The target is y4dL, an uncharacterized HTH-type transcriptional regulator from Sinorhizobium fredii.

Target sequence: MAYKTEHITQQLRAAREAQKMSQRELSARSGLTQSHISQIERGTMEPGLGSLVDVARALDLEIVLAPKKLMPAIRNILDSASASSDVLTSDQRKLVGRLERWFAQHRGGFGSASEADTFKDSLALLRHLPLSAEEMDTFNEATARLDRSQADPPSRQELSRIAHAVRHLRNAAVHRDRDDAVPRSAYALDEEDDNA

The binder is a nanobody, numbered sequentially along its chain rather than by an antibody scheme.

Starting sequence: EVQLVESGGGLVQPGGSLRLSCAASGFTFSSYAMSWVRQAPGKGLEWIGRIGSYGTTNYNPSLESLVTISRDNSKNTLYLQMNSLRAEDTATYYCARIDPASVLSGRLRFDYWGQGTTVTVSS

A model of the two together, with the target as the first chain:
Amino acid sequence: MAYKTEHITQQLRAAREAQKMSQRELSARSGLTQSHISQIERGTMEPGLGSLVDVARALDLEIVLAPKKLMPAIRNILDSASASSDVLTSDQRKLVGRLERWFAQHRGGFGSASEADTFKDSLALLRHLPLSAEEMDTFNEATARLDRSQADPPSRQELSRIAHAVRHLRNAAVHRDRDDAVPRSAYALDEEDDNA
Amino acid sequence: EVQLVESGGGLVQPGGSLRLSCAASGFTFSSYAMSWVRQAPGKGLEWIGRIGSYGTTNYNPSLESLVTISRDNSKNTLYLQMNSLRAEDTATYYCARIDPASVLSGRLRFDYWGQGTTVTVSS
């Protein structure tokens, strides 16, 4: 017998299997019996709302109600989040976190609210978009002057250049099949500025 | 105050190996890309390579088989390993910090340089 909740319970089963967790382990974590979990996953029992929440939380998930028109955006966020889980992604999140803390203290340095908002939104996207090692180096290097330990904040012109670089990187990560990134191997020595 | 201090230069025989060090202070070393550049007597500057803050390297293609750039962010130190040295590798070797403003310009710019360390390859 199939219930209206079947699409939700299928997601719970998929999450359990993705974590390589047995029904017995889920039982121990959720407080439901293994038989109860098996019936829910097979669709032979409609779970109560409390049981559904308990199982979801045991799988490190949370059930939320969202406006239907937002579902495409929410699905994109969920798809992006599930693609990131390695060491490179951890360094990426650390960098974005540092920049967001810097931004909270220095947003007034931007030339316009629009530029500041674009920078903030670019950071939010870059938190979850996969970046190559070269893109991570570019990200860290382009934003190196955004350091809370520096006595002087960057000039407005410097912030504009940095914001452009961050937006460019975001665009490259969103459109990965395009060749928009600046290749590092194409660098040449420039003698114009060889003194400090 | 940003400081870059190279060391490890000296006299080495052809075919030998040498490791140069650059001690960095006065800035957050782990956030900056770094570069090695050399200048042979009577010649212009020759870029050797760079290493990003995350460790990704790019080399001058003519030197790629002879050099390895590495960094230890916990010691604020940049390294250049050179192997199979020849007389034409005789030069002053400089550590340089890459100016963040140049990252997307397609040209490398260096905002701080060390004093250099001299390597002489001679029998």

The site is mostly helical. It takes in target L88 and D91, much of the stretch from A133 to D147, and R161, A165 and H168. All structures and binding effects here are computed rather than measured, and may be mistaken.

Each mutant is built on and compared with the reference, the best design so far. The first reference is the starting nanobody, which has no reliable placement on the target.

## Mutant 1: T28R/R50N

T28R adds a positive charge to CDR1 and R50N removes one from CDR2, with no contacts assignable to either old residue. Predicted binding stays just as poor. The mutant also lacks a credible pose, and both edits are dropped.

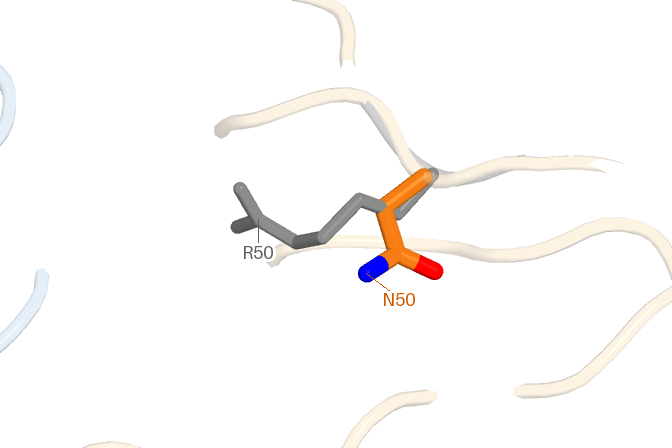
R50N, with the old binder overlaid on the new pose: the old side chain is gray, the new one orange, and target residues, blue in close-ups, are too distant to appear. Here and below, any dashes link polar atoms that lie close in one sampled model; the text follows the consensus of the predictions, so the two can differ.

## Mutant 2: S53Y/L104F

Aromatic rings replace S53 in CDR2 and L104 in CDR3, neither of which has a defined partner. This is an equally poor predicted binder. Its placement remains uncertain, so the reference stands.

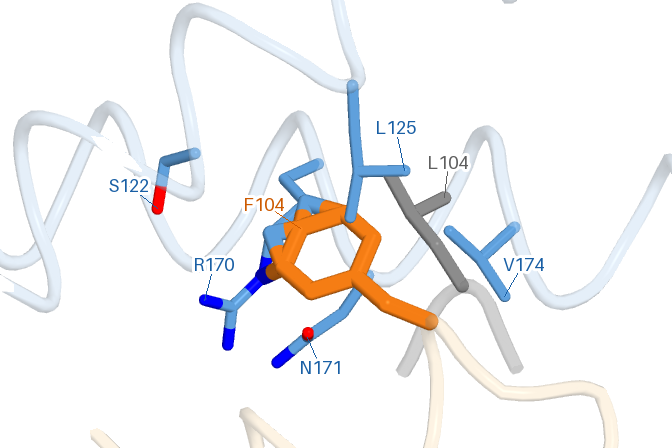
L104F, old binder overlaid on the new pose, with target S122, L125, R170, N171 and V174.

## Mutant 3: Y54R/P100R

Arginines replace Y54 in CDR2 and P100 in CDR3, both without established contacts. The predicted effect is neutral. No dependable interface emerges, and neither edit is kept.

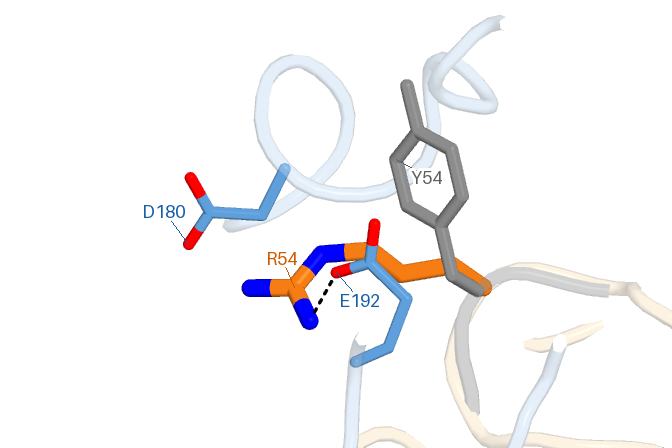
Y54R, old binder overlaid on the new pose, with target D180 and E192.

## Mutant 4: S53K/N58E

Two neutral CDR2 residues with unknown partners take opposite charges. The prediction is as poor as before. There is still no trustworthy pose to interpret, and the starting design remains the reference.

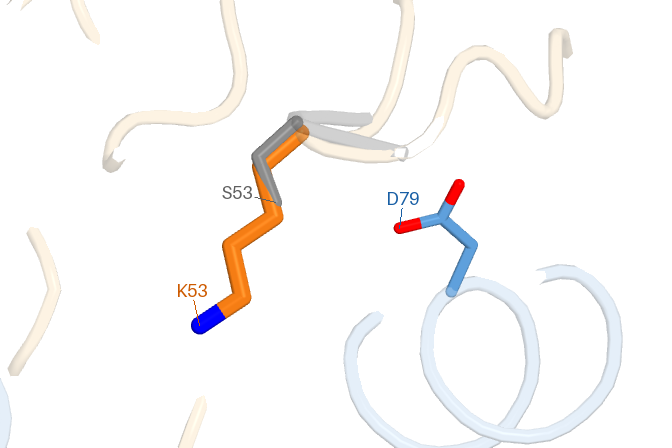
S53K, old binder overlaid on the new pose, with target D79.

## Mutant 5: A33G

This edit removes the methyl group of A33 in CDR1, whose contacts are undefined. The mutant is a far better predicted binder and becomes the reference.

The nanobody now settles on the site, with G33 just grazing target E141 and binder Y54 lying against target D91, M136, D137 and N140. Glycine offers almost no contact itself, so it probably makes room for a close approach or allows a backbone shape that alanine disfavors.

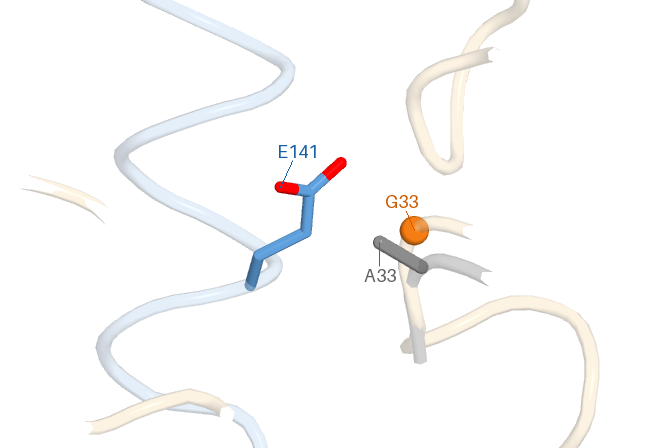
A33G with target E141.

## Mutant 6: G33Y/Y54M

Tyrosine replaces G33 beside target E141. Methionine replaces Y54, which packs against target D91, M136, D137 and N140 and hydrogen-bonds to D137 through its backbone. The predicted effect is strongly negative, and the reference stays.

The defined pose is gone. Crowding at position 33 would fit the alanine result too, but the loss of the ring at 54 may share the blame.

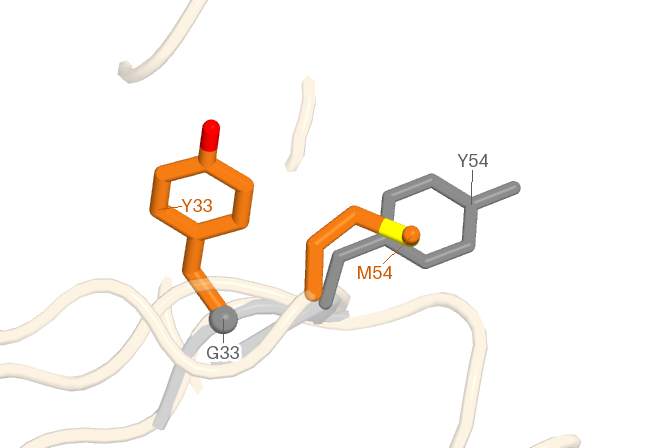
G33Y/Y54M, old binder overlaid on the new pose, with no target residue near enough to draw.

## Mutant 7: G106W/R109H

In CDR3, G106 lightly touches target A186, while R109 forms a salt bridge with target D190. Predicted binding is essentially unchanged, and neither edit is kept.

W106 skims target S185 through A188, and H109 rests against target D193. Binder S31 gains a hydrogen bond to target R148, while binder W47 loses target Y187. Most of these exchanges involve the target's C-terminal tail and seem to bring no net benefit.

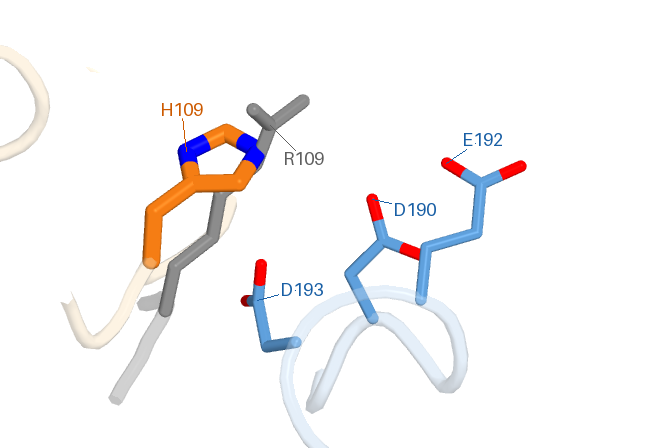
R109H with target D190, E192 and D193.

## Mutant 8: N58K/R107E

N58 in CDR2 brushes target R184 and S185, and R107 in CDR3 only just reaches target L189. The predicted effect of replacing them is positive, and both edits enter the reference.

The pose shifts. K58 forms a salt bridge with target E134, E107 has no lasting partner, and binder V37 and W47 lose packing against the tail. Lysine plausibly suits this acidic part of the site, but neither edit is tested alone, so the credit cannot be divided.

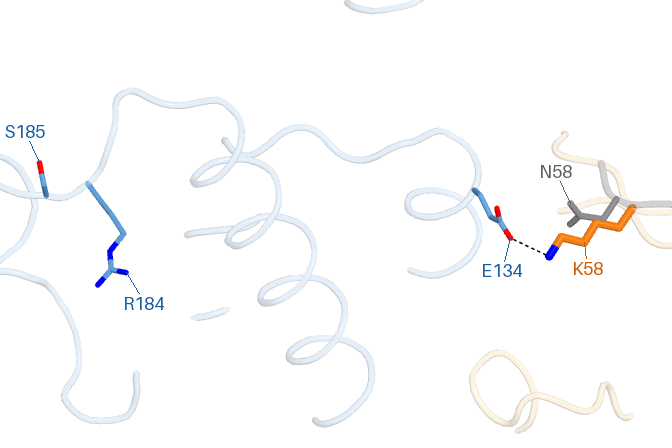
N58K with target E134, R184 and S185.

## Mutant 9: S53Y/V103I

Binder S53 hydrogen-bonds to target N140 and E141, and V103 in CDR3 sits against target T138. Enlarging both gives a comparable predicted binder, so the reference holds.

Y53 gives up the serine's bonds and makes a backbone hydrogen bond to target D137, while I103 meets target E141 and A142. New hydrogen bonds from binder G33 to target E141 and binder Y54 to target D91 may offset the losses.

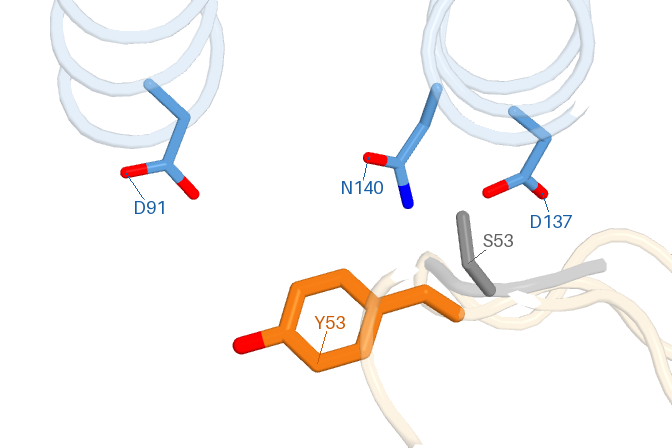
S53Y, old binder overlaid on the new pose, with target D91, D137 and N140.

## Mutant 10: Y54L

Leucine replaces the CDR2 tyrosine that spans target D91, M136, D137 and N140. The result is a poorer predicted binder, and Y54 is retained.

L54 keeps M136 and D137, including the backbone hydrogen bond, but no longer covers D91 or N140. The salt bridge from binder R50 to target E141 also disappears. Leucine likely lacks the reach and polar tip that suit tyrosine to this partly polar patch.

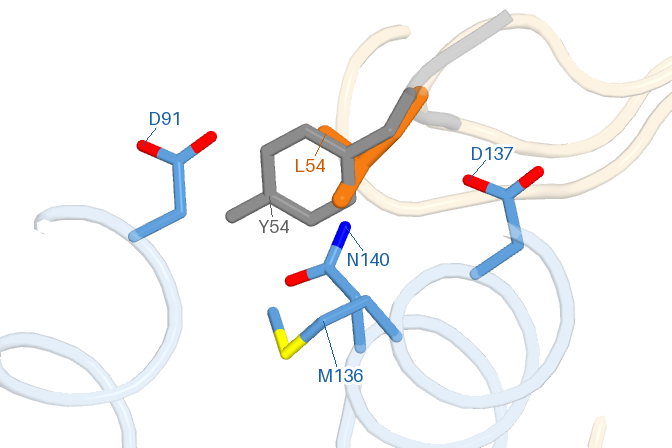
Y54L with target D91, M136, D137 and N140.

## Mutant 11: A101S/G106P

In CDR3, A101 rests against target R161, while G106 has no stable contact in the current pose. The edits leave predicted binding about level and are not carried forward.

S101 still meets R161, and P106 finds no partner. Binder D99 gains a salt bridge to target R145 as binder K58 loses its bridge to target E134, possibly an even trade.

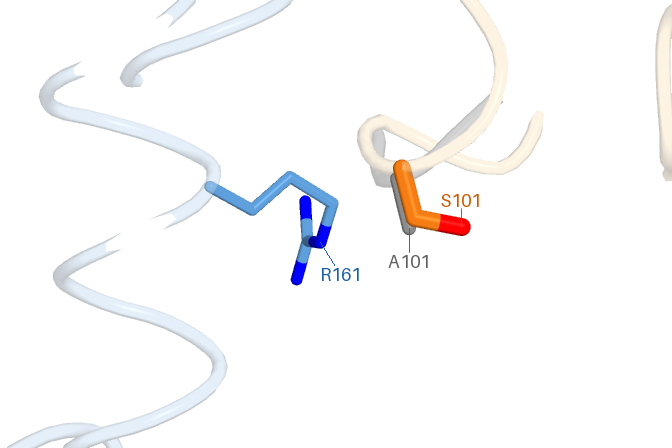
A101S with target R161.

## Mutant 12: V103H

Histidine replaces V103, which lies against target T138. There is little predicted effect, and valine stays.

In a shifted pose, H103 contacts target T138, E141 and A142 and hydrogen-bonds to E141. Meanwhile binder A101 loses target R161 and binder L104 loses T138. The larger side chain seems to gain contacts at its neighbors' expense.

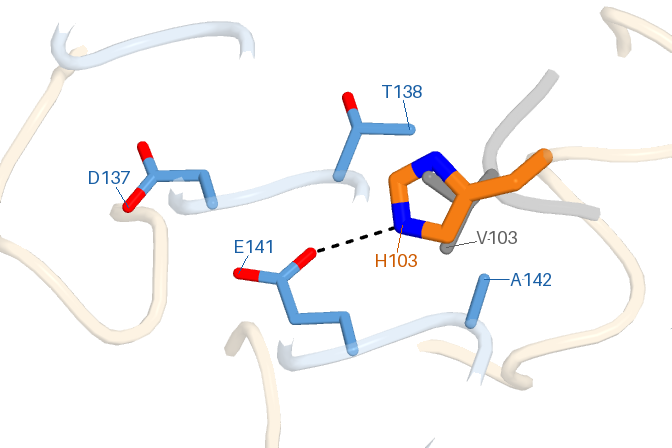
V103H, old binder overlaid on the new pose, with target D137, T138, E141 and A142.

## Mutant 13: G52R

G52 in CDR2 makes glancing contact with target D137 and E141. With arginine here, the nanobody is neither a better nor a poorer predicted binder, and the edit is dropped.

R52 hydrogen-bonds to target T138 and forms a salt bridge with E141. However, binder R50 loses its own bridge to E141, and binder K58 loses target E134. The added charge appears to replace existing pairings rather than add to them.

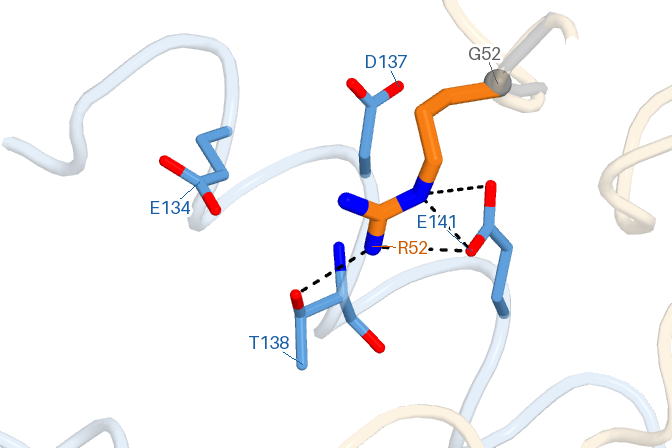
G52R, old binder overlaid on the new pose, with target E134, D137, T138 and E141.

## Mutant 14: I98V/A101S

I98 in CDR3 has no persistent target contact, and A101 touches target R161. The predicted effect is roughly neutral, leaving the reference in place.

V98 likewise has no partner, and S101 only grazes R161. Binder Y32 and S53 gain hydrogen bonds to target Q150 and D137 respectively, perhaps balancing the loss of binder K58's salt bridge.

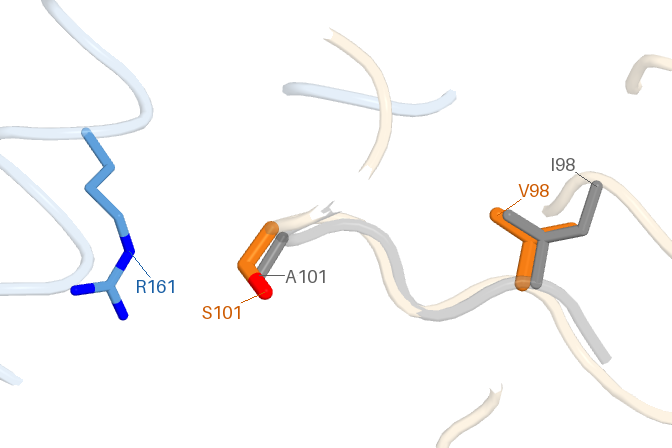
I98V/A101S with target R161.

## Mutant 15: S31H/P100R

S31 in CDR1 sits against target A144, and P100 in CDR3 lightly touches target E141 and A142. Together the edits have a negative predicted effect and are discarded.

H31 keeps A144, while R100 presses against target E141, A144 and R145. Binder R50 switches from target E141 to E134, and binder Y32 and Y54 lose packing on target A144 and D137 respectively. A bulky cation near R145, or the loss of proline's rigidity, may disturb the fit, though S31H could also contribute.

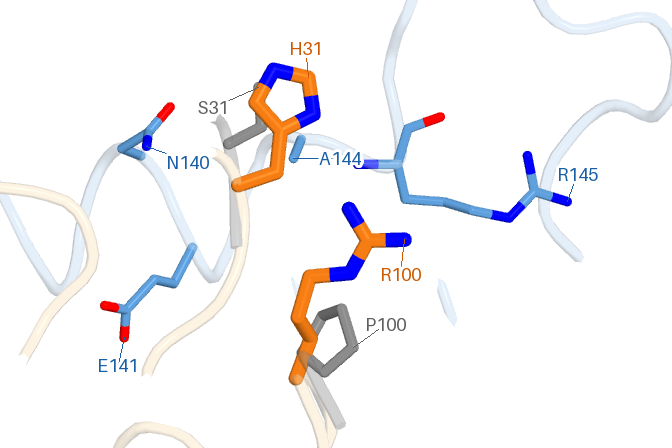
S31H/P100R with target N140, E141, A144 and R145.

## Mutant 16: L104K

Lysine replaces L104, the CDR3 residue nestled against target T138, A165 and H168. This mutant is a far poorer predicted binder, and leucine stays.

No reliable pose survives. The patch probably needs a nonpolar side chain, since burying a charge without a partner is costly.

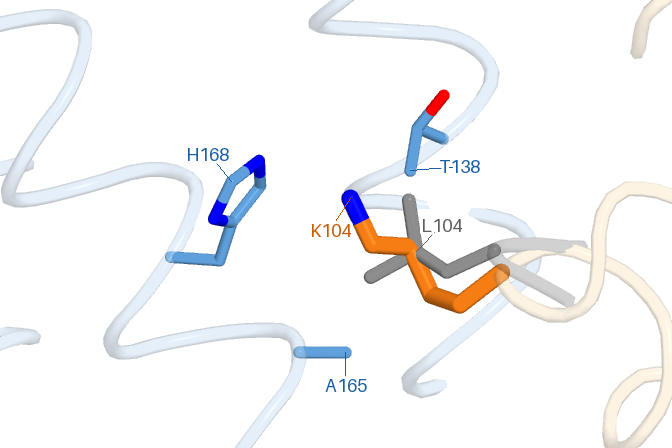
L104K with target T138, A165 and H168.

## Mutant 17: L104R

The same leucine, in contact with target T138, A165 and H168, now becomes arginine. The predicted effect is large and negative, so the reference is unchanged.

Again the nanobody cannot be placed with confidence. Both long, positive side chains fare alike, which supports a preference for compact hydrophobic packing without separating charge from shape.

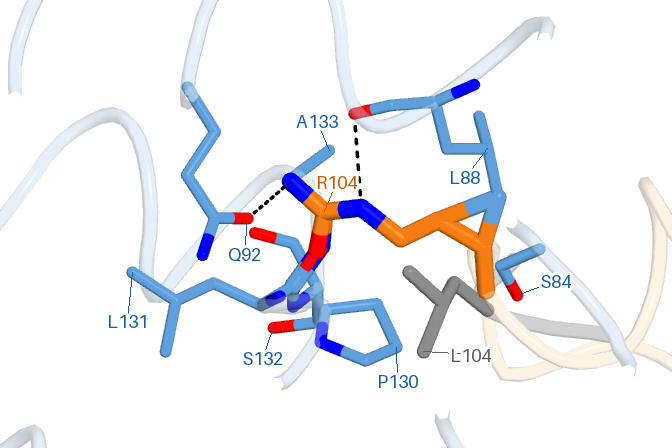
L104R, old binder overlaid on the new pose, with target S84, L88, Q92 and P130 through A133.

## Mutant 18: I98V/G106P

Neither I98 nor G106 in CDR3 holds a steady contact with the target. The mutant is a slightly better predicted binder and becomes the reference.

V98 and P106 also lack partners, but binder Y54 now reaches target L88, and binder V103 moves from target T138 to A142. Direct contacts do not explain the gain, which may come from a subtly reshaped or stiffer loop. Each edit is neutral when paired with A101S, so neither earns the credit alone.

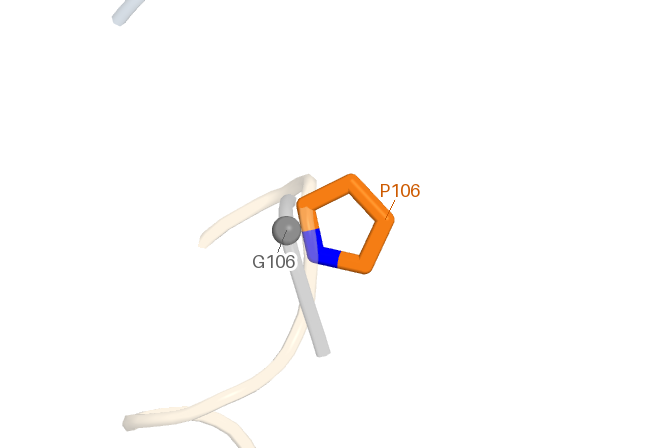
G106P, with no target residue near enough to draw.

## Mutant 19: A101S

This edit adds a hydroxyl to A101, which lies against target R161. Predicted binding hardly moves, and alanine is kept.

S101 only brushes R161, while binder V103 regains target T138 and binder E64 and P106 meet target K20 and A196 respectively. As in the earlier pairings, serine seems tolerated without offering an advantage.

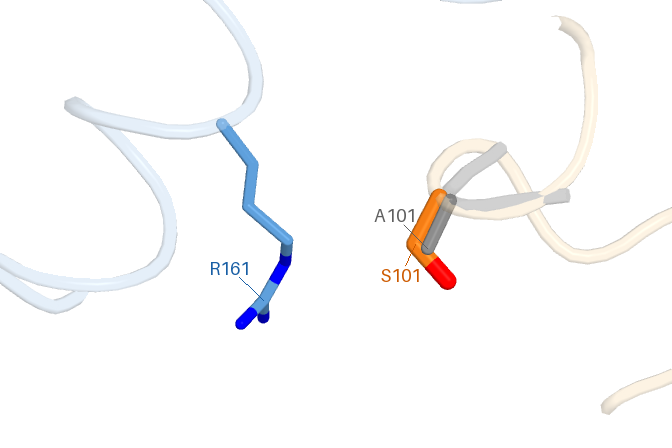
A101S, old binder overlaid on the new pose, with target R161.

## Final design and site preferences

The best design is mutant 18, which carries A33G/N58K/I98V/G106P/R107E. It is a far better predicted binder than the start, although confidence in its modelled interface is only moderate.

Final sequence: EVQLVESGGGLVQPGGSLRLSCAASGFTFSSYGMSWVRQAPGKGLEWIGRIGSYGTTKYNPSLESLVTISRDNSKNTLYLQMNSLRAEDTATYYCARVDPASVLSPELRFDYWGQGTTVTVSS

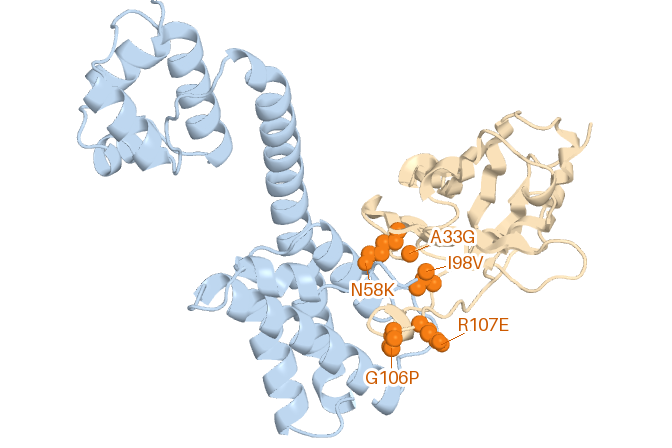
The final complex, with the target pale blue, the binder pale orange and side chains that differ from the start as orange spheres.

The predictions favor glycine at binder position 33, close to target E141, and two packing anchors. One is tyrosine at 54, spread across target L88, D91, M136, D137 and N140. The other is leucine at 104, against target T138, A165 and H168.

Small polar binder residues supply hydrogen bonds around these anchors: S53 to target N140 and E141, T56 to target D137, and T28 to target D147. Binder K58, facing target E134, is favored together with E107, though its salt bridge can be traded away without a net predicted cost. In CDR3, V98 with P106 helps slightly, position 101 accepts alanine or serine, and 103 accepts valine, isoleucine or histidine.

The predictions argue against a side chain at binder position 33, leucine at 54, lysine or arginine at 104, and the S31H/P100R pair. They also give little reason to pursue the target's tail, or to add contacts that merely displace existing ones.